# Tuning a minibinder against an ASCH domain

The target was an ASCH domain-containing protein from Cyclobacteriaceae.

Target sequence: MLLGFKKQFTGPILDGTKIFTIREKRKIEPKIGEKLHMYSGLRTKHTELISKEHTLTGIQTVNMLVSKSINRLKVVIYVDDSCLTETQLKMFIQSDGFENIEEFSDFWLEGIFYNKYGYRSIVKNNFVMYHWTGFRF

Starting binder: QNDLNKQILKILKLFMQLMKSELEEMASSGSKGSKEEFKEFMKAMAPEFPFILQEAIKKQNKKDDDDDDFRDREDFDDEKKKKKKKKSQ

Folding the sequences together gives this model.
Amino acid sequence: MLLGFKKQFTGPILDGTKIFTIREKRKIEPKIGEKLHMYSGLRTKHTELISKEHTLTGIQTVNMLVSKSINRLKVVIYVDDSCLTETQLKMFIQSDGFENIEEFSDFWLEGIFYNKYGYRSIVKNNFVMYHWTGFRF
Amino acid sequence: QNDLNKQILKILKLFMQLMKSELEEMASSGSKGSKEEFKEFMKAMAPEFPFILQEAIKKQNKKDDDDDDFRDREDFDDEKKKKKKKKSQ
């Protein structure tokens, strides 16, 4: 299985901080035990190998909503149809390779403009987690 | 059709959980200021909900016509940035 990542995730992948990736669900899902080939800058002149040492260990469903204004930031995540608690959400964000909820939210809200009420919001449904450790929610 | 209904329900659950989170925050603060803040949040979010739902439905219908299994936010941004730099020269 070929996986491309932004350069910011190279460090977290290599130091073991980032232990899964969030992707849109495929028509044909990969099989458990399939090798993961992780690159940055995939399909560009600057393609760099991150790691080939990991295998797919699990798949969990993800649905999420991110909503941000000047004074408020709300993130709602369901994993396998169960809503994450505040503690689980913090673990999710850190285990996805982000330092905090603001960084996580800005990543997913990129290109989303404030509406006339001062909010930026997205919904990501039909997404999955691809795991390469034993960790599960 | 069944698949679409399931996705709509998941989107509705996300929005309801957001509302619950806001209500719990208001209750824990216990102030009139928190009540007014919640009302302003509801005014801002209620009109946006139909657009959020429509965008998610549109994306699901497009999925059946477009097979882009390797595409995600983490890949797309790296490729875009490099193409923009090359073009500005």

All structures and outcomes here were computed predictions, and none was confirmed by experiment.

## The binder's helices and acidic loop

The first candidate changed the binder's glutamate 48 to lysine, aspartate 67 to asparagine and lysine 86 to arginine. The starting design, serving as the reference, had no reliable docked position, so the old residues had no known partners. The candidate scored below it. Its own placement was just as uncertain, leaving no contacts to explain the drop.

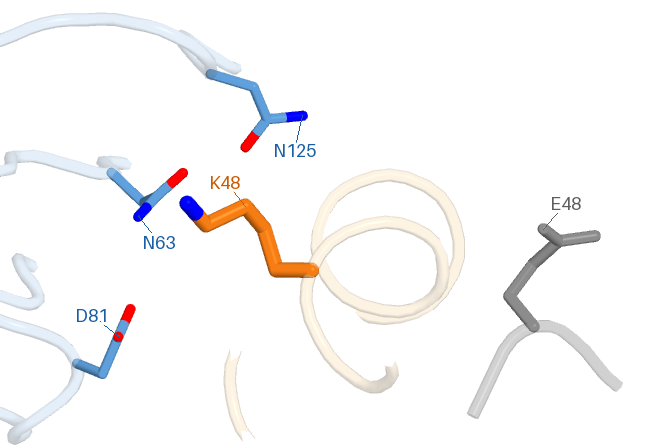
Glutamate 48 to lysine near target Asn63, Asp81 and Asn125, with the old binder laid onto the new pose; close-ups show old side chains in gray, new ones in orange and target residues in blue. Only one of the repeated predictions is pictured each time, with dashes for its possible hydrogen bonds; only those that persist from model to model count as bonds in the text.

Next came lysine 63 to leucine in the binder's loop and aspartate 78 to tyrosine in helix 3, again with no known contacts to lose. Predicted affinity was essentially unchanged. Trading these two charges for greasier side chains did not produce a credible complex.

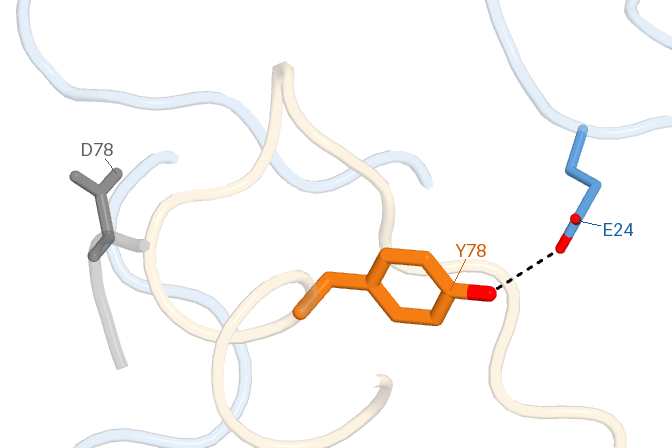
Aspartate 78 to tyrosine near target Glu24, with the old binder laid onto the new pose.

Another candidate took lysine 13 to tryptophan and glutamate 25 to tryptophan in helix 1, and glutamate 74 to isoleucine in the loop, all without established partners. The set was predicted to impair binding. Large hydrophobic groups can anchor an interface when they find a matching surface, but the model still could not place the binder.

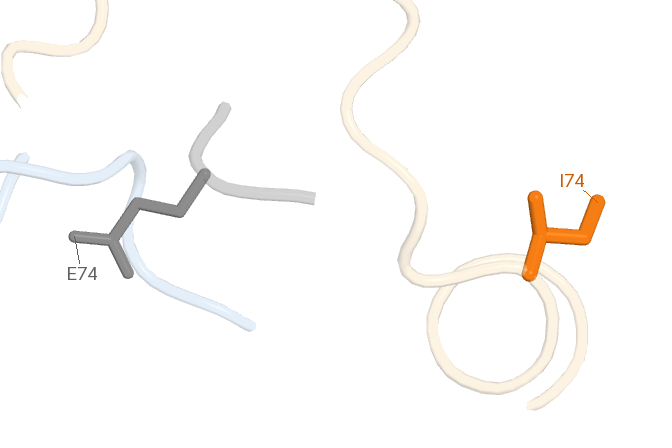
Glutamate 74 to isoleucine, with the old binder laid onto the new pose and no target residue near enough to draw.

## Helix 1 and the target's strands

Two helix 1 substitutions followed, lysine 10 to asparagine and glutamate 25 to aspartate, at positions whose contacts were still unknown. This candidate scored above the start and became the reference. The binder now docked in a defined way, with Asn10 against target Asn63 and Asp25 forming salt bridges to target Arg72 and Lys74. A compact neutral amide and a short acid facing two positive charges plausibly suited these sites, though neither could be credited alone.

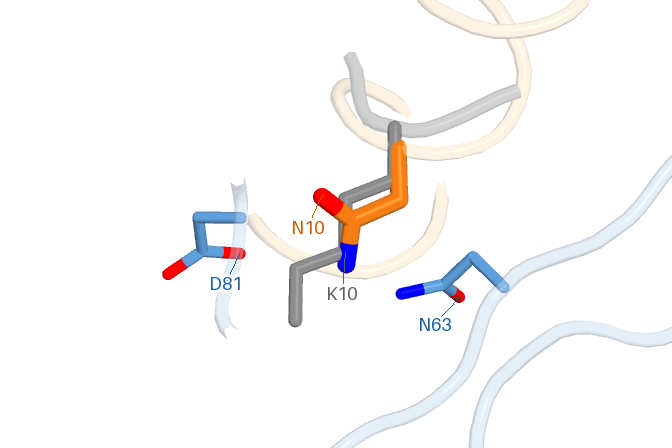
Lysine 10 to asparagine, with target Asn63 and Asp81.

The next candidate changed lysine 13 to arginine and lysine 81 to tyrosine. Lys13 had rested on target Tyr78, while Lys81 had no consistent partner. Predicted affinity stayed level. Arg13 kept the tyrosine contact and added packing and a salt bridge with target Asp81, whereas the binder's Tyr81 found nothing. The binder's Lys63 also lost a backbone hydrogen bond to target Lys27, which may have offset any gain.

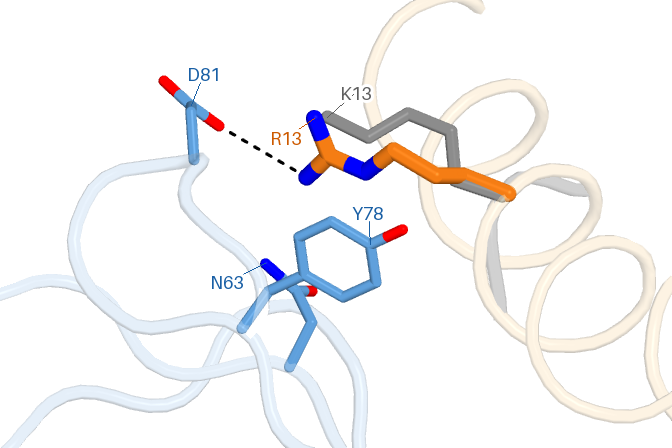
Lysine 13 to arginine, with target Asn63, Tyr78 and Asp81.

Isoleucine 11 to histidine was then combined with alanine 56 to glutamine and aspartate 67 to lysine. Ile11 had packed against target Asn125, Ala56 had grazed the same residue, and Asp67 had brushed target Lys27. Predicted affinity was lower, and the binder moved. His11 now lay on target Val123, Gln56 skimmed target Val123 through Asn125, and Lys67 had no lasting contact.

Elsewhere, the binder's Phe15 left target Leu65, and its Gln7 lost contact with target Asn126 and swapped its hydrogen bond to target Asn125 for a backbone one. New contacts from Asn10 to target Asn63 and from Met45 to target Tyr119 evidently did not compensate. A polar ring at position 11 may have unseated helix 1, but the other substitutions could have contributed.

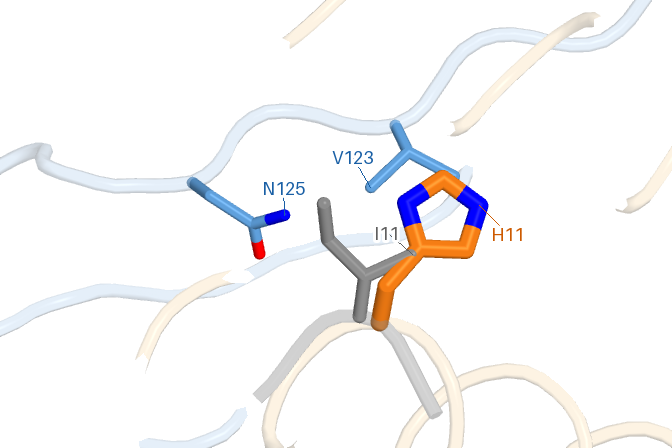
Isoleucine 11 to histidine, with target Val123 and Asn125.

## The loop and the leucines of helix 1

One candidate joined glutamate 40 to alanine, arginine 73 to tyrosine and glutamate 74 to leucine. Glu40 had lightly touched target Tyr119, Arg73 had lain against target Phe107 and Trp108, and Glu74 had formed a salt bridge with target Arg23. It scored about level with the reference. In a shifted pose, Ala40 and Leu74 had no stable partners, and Tyr73 only grazed target Leu2, Gly4, Arg23 and Arg26. The binder's Asp77 gained packing on target Phe5, while its Lys63 lost the bond to target Lys27. So much rearrangement at no apparent cost suggested a loosely held loop.

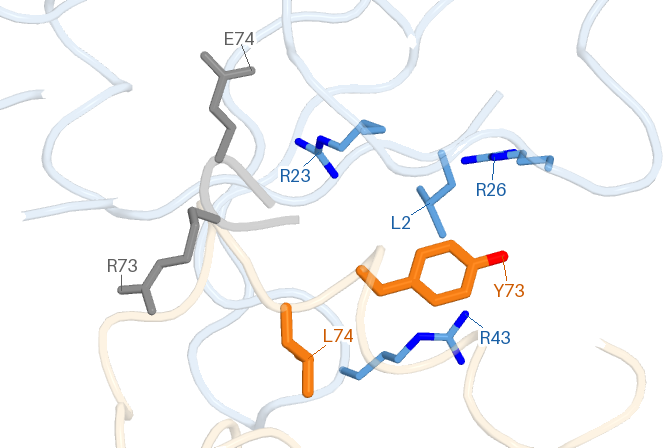
Arginine 73 to tyrosine and glutamate 74 to leucine near target Leu2, Arg23, Arg26 and Arg43, with the old binder laid onto the new pose.

Lysine 13 to arginine returned, now with lysine 80 to glutamate. Lys13 had packed on target Tyr78, and Lys80 had just reached target Arg43. The pair made no clear difference to predicted binding. Arg13 again kept the tyrosine contact and bridged to target Asp81, Glu80 had no regular partner, and the binder's Lys63 again lost its backbone bond. The added salt bridge was apparently not enough.

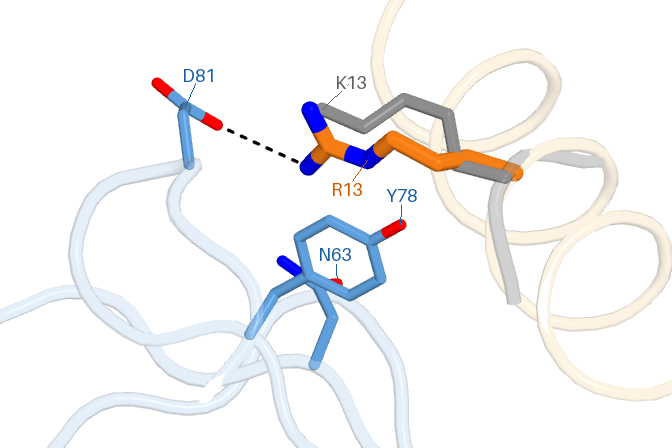
Lysine 13 to arginine beside target Asn63, Tyr78 and Asp81.

Leucine 14 to threonine came with aspartate 67 to alanine. Leu14 had nestled among target Asn63, Met64, Leu65, Val76 and Tyr78, whereas Asp67 had only brushed target Lys27. Predicted affinity was far lower, and the binder no longer docked reliably. Position 14 was the likelier cause, since threonine is smaller, more polar and less favorable in a helix than leucine.

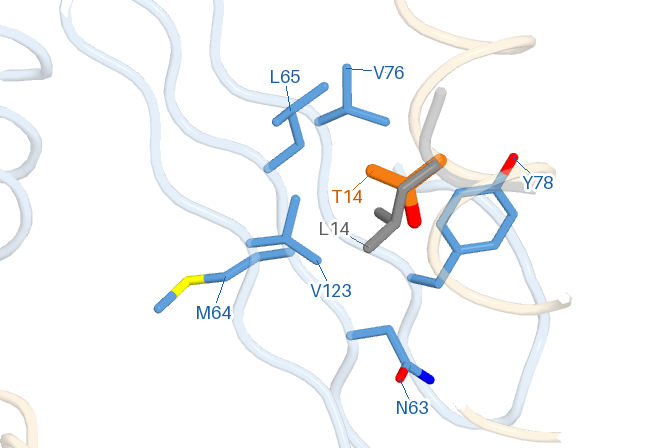
Leucine 14 to threonine, with target Asn63, Met64, Leu65, Val76, Tyr78 and Val123.

Three loop substitutions came next: lysine 63 to histidine, arginine 73 to phenylalanine and aspartate 77 to glutamine. Lys63 had made the backbone bond to target Lys27, Arg73 had contacted target Phe107 and Trp108, and Asp77 had leaned on target Thr44. The candidate scored much like the reference. The pose shifted, leaving His63 unpartnered, Phe73 on target Arg43 and Gln77 on target Phe127. Once more, the loop's contacts seemed interchangeable.

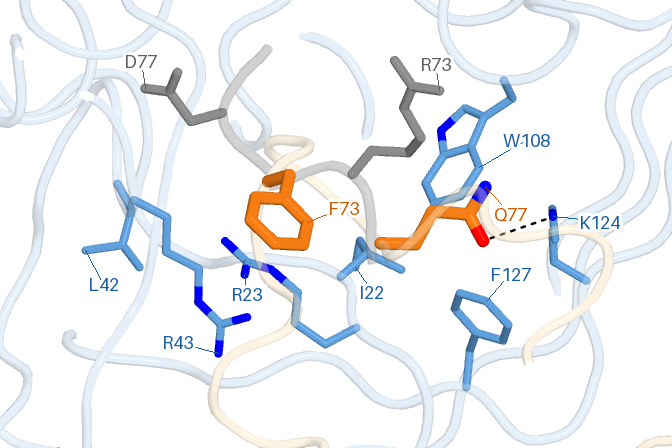
Arginine 73 to phenylalanine and aspartate 77 to glutamine, with the old binder laid onto the new pose and target residues including Arg23, Arg43, Trp108 and Phe127.

Leucine 14 to phenylalanine was tested with aspartate 64 to tyrosine and arginine 73 to aspartate. Leu14 had occupied the patch around target Leu65, Val76 and Tyr78, Asp64 had shared a backbone hydrogen bond with target Lys27, and Arg73 had packed on target Phe107 and Trp108. This combination was predicted to impair binding severely, and no trustworthy pose remained. With both a smaller and a larger replacement now linked to collapse, the patch probably favored leucine's particular shape, although neither replacement was tested alone.

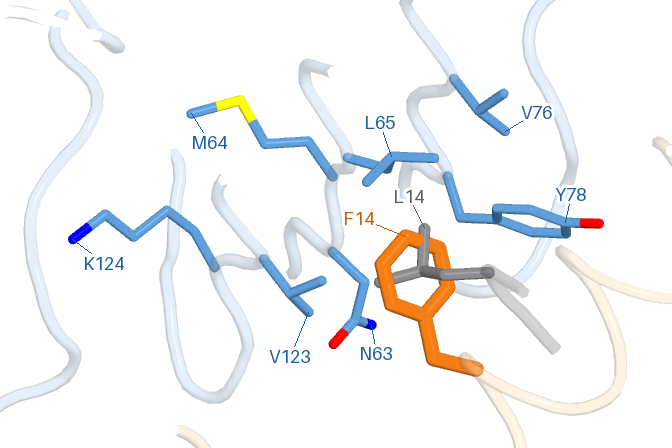
Leucine 14 to phenylalanine, with target residues including Asn63, Leu65, Val76 and Tyr78.

Leucine 18 to isoleucine was paired with alanine 44 to serine. Leu18 had contacted target Leu65, Lys74 and Val76, and Ala44 had sat against target Tyr117 and Tyr119. Predicted affinity held steady. Both new residues kept those partners, probably because their sizes changed little. Ser44 added a backbone hydrogen bond with target Asn115, while the binder's Glu48 lost its own bond to that residue, perhaps an even exchange.

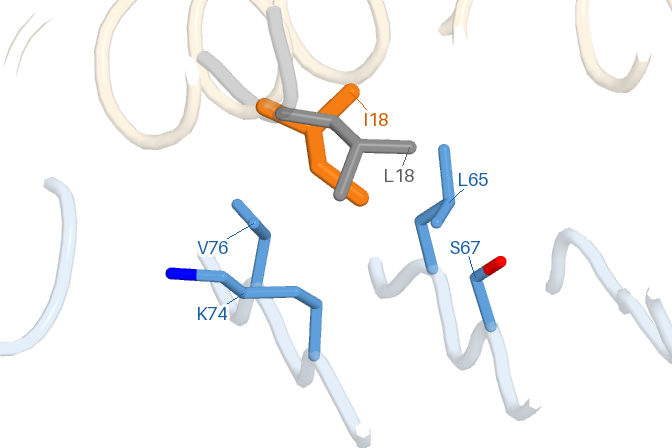
Leucine 18 to isoleucine, with target Leu65, Ser67, Lys74 and Val76.

## Helix 2 and its surroundings

Proline 47 to glutamate was tried together with lysine 13 to arginine and lysine 80 to glutamate. Pro47 had only skimmed target Tyr117, Lys13 had packed on target Tyr78, and Lys80 had grazed target Arg43. The candidate scored above the reference and replaced it, carrying all three substitutions forward.

In the shifted pose, Glu47 formed a salt bridge with target Lys116 and both packed against and hydrogen-bonded to target Tyr117. Arg13 engaged target Tyr78 and Asp81, Glu80 had no steady partner, and the binder's Lys63 lost its backbone bond. Because the other two substitutions had been neutral as a pair, Glu47 made the difference in this background. It probably helped by supplying a complementary charge, and removing a proline may also have steadied helix 2.

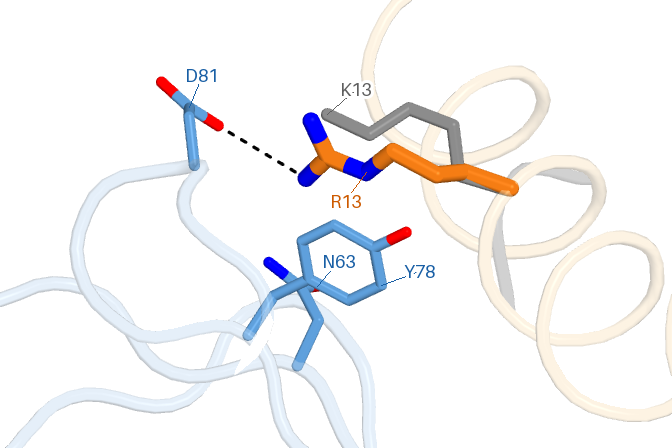
Lysine 13 to arginine, shown with target Asn63, Tyr78 and Asp81.

The following candidate changed aspartate 75 to glutamate and phenylalanine 76 to tyrosine in the loop. Asp75 had brushed target Arg23, and Phe76 had no persistent contact. Predicted binding was neither improved nor impaired. The binder moved, with Glu75 just reaching target Phe5 and Tyr76 just reaching target Lys6. Such glancing contacts presumably contributed little.

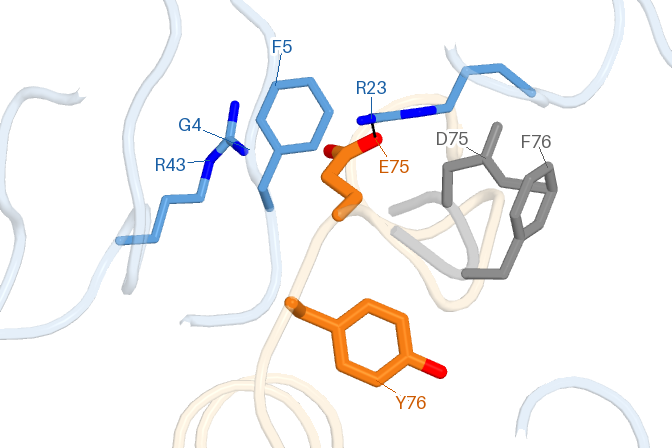
Aspartate 75 to glutamate and phenylalanine 76 to tyrosine, with target Gly4, Phe5, Arg23 and Arg43.

Glycine 33 to alanine and glutamate 40 to lysine altered two helix 2 residues that had no consistent target contact in the reference. Predicted affinity was higher, and both were kept. The pose adjusted and Lys40 packed on target Tyr117, while Ala33 remained unpartnered. Lysine's long chain can lie along an aromatic ring, and alanine favors a helix more than glycine does, so either might have helped.

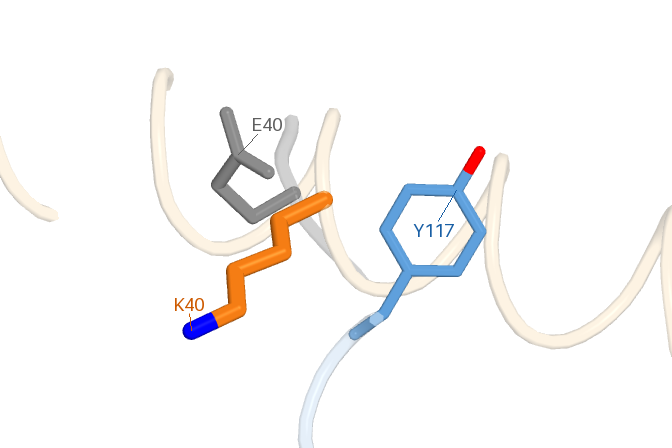
Glutamate 40 to lysine, with target Tyr117.

Glutamate 48 to leucine was combined with glutamine 54 to lysine and serine 88 to leucine. Glu48 had hydrogen-bonded to target Asn115 and Ser121, while the other two had no regular partners. The set was predicted to improve binding and became the reference. After another shift in pose, Leu48 only grazed target Ser121, and Lys54 and Leu88 had no stable contacts. The contacts at these positions did not explain the gain.

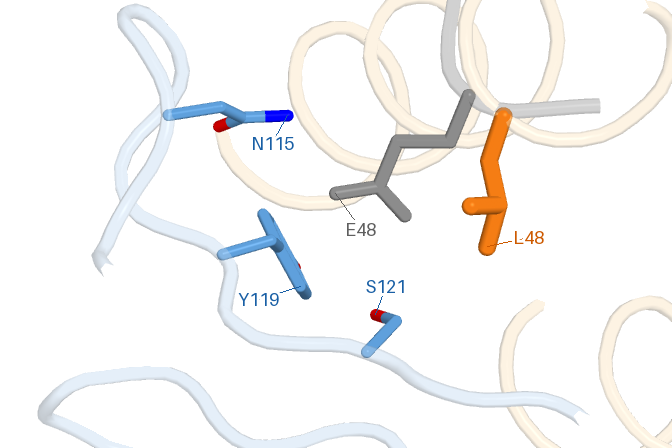
Glutamate 48 to leucine, with target Asn115, Tyr119 and Ser121.

## What the target wants from a binder

That last candidate was the best overall, scoring far above the start with a confidently predicted interface. It carried Asn10, Arg13, Asp25, Ala33, Lys40, Glu47, Leu48, Lys54, Glu80 and Leu88.

Final binder: QNDLNKQILNILRLFMQLMKSELEDMASSGSKASKEEFKKFMKAMAELFPFILKEAIKKQNKKDDDDDDFRDREDFDDEEKKKKKKKLQ

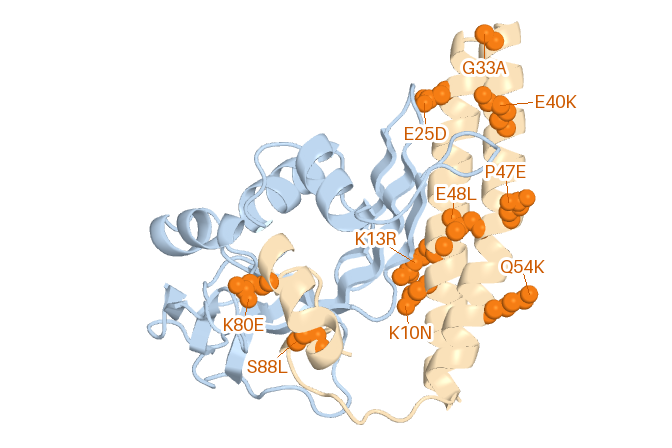
The final complex, with the target in pale blue, the binder in pale orange and side chains that differ from the start as orange spheres.

The predictions favored a hydrophobic face on helix 1, laid across target Leu65, Val76, Tyr78 and Val123. Leu14 was its center, supported by Ile11, Phe15 and a leucine or isoleucine at position 18. Polar residues suited the rim: Gln7 at target Asn125, Asn10 at target Asn63, Arg13 at target Asp81, and the acids Glu22 and Asp25 at target Arg72 and Lys74, respectively.

On helix 2, they favored covering target Tyr117 and Tyr119 with Phe41, Lys43 and a small residue at position 44, with a glutamate at position 47 facing target Lys116. Lys40 arrived with a gain, but its tyrosine contact did not persist in the final model. The loop's Asp72, Glu74 and Asp75 ended up paired with target Arg23, though the loop's shifting contacts made it a less certain anchor.

The predictions argued against replacing Leu14, keeping proline at position 47 and, more tentatively, putting a polar ring at position 11. They also offered little reward for bulky groups placed where no target surface held them.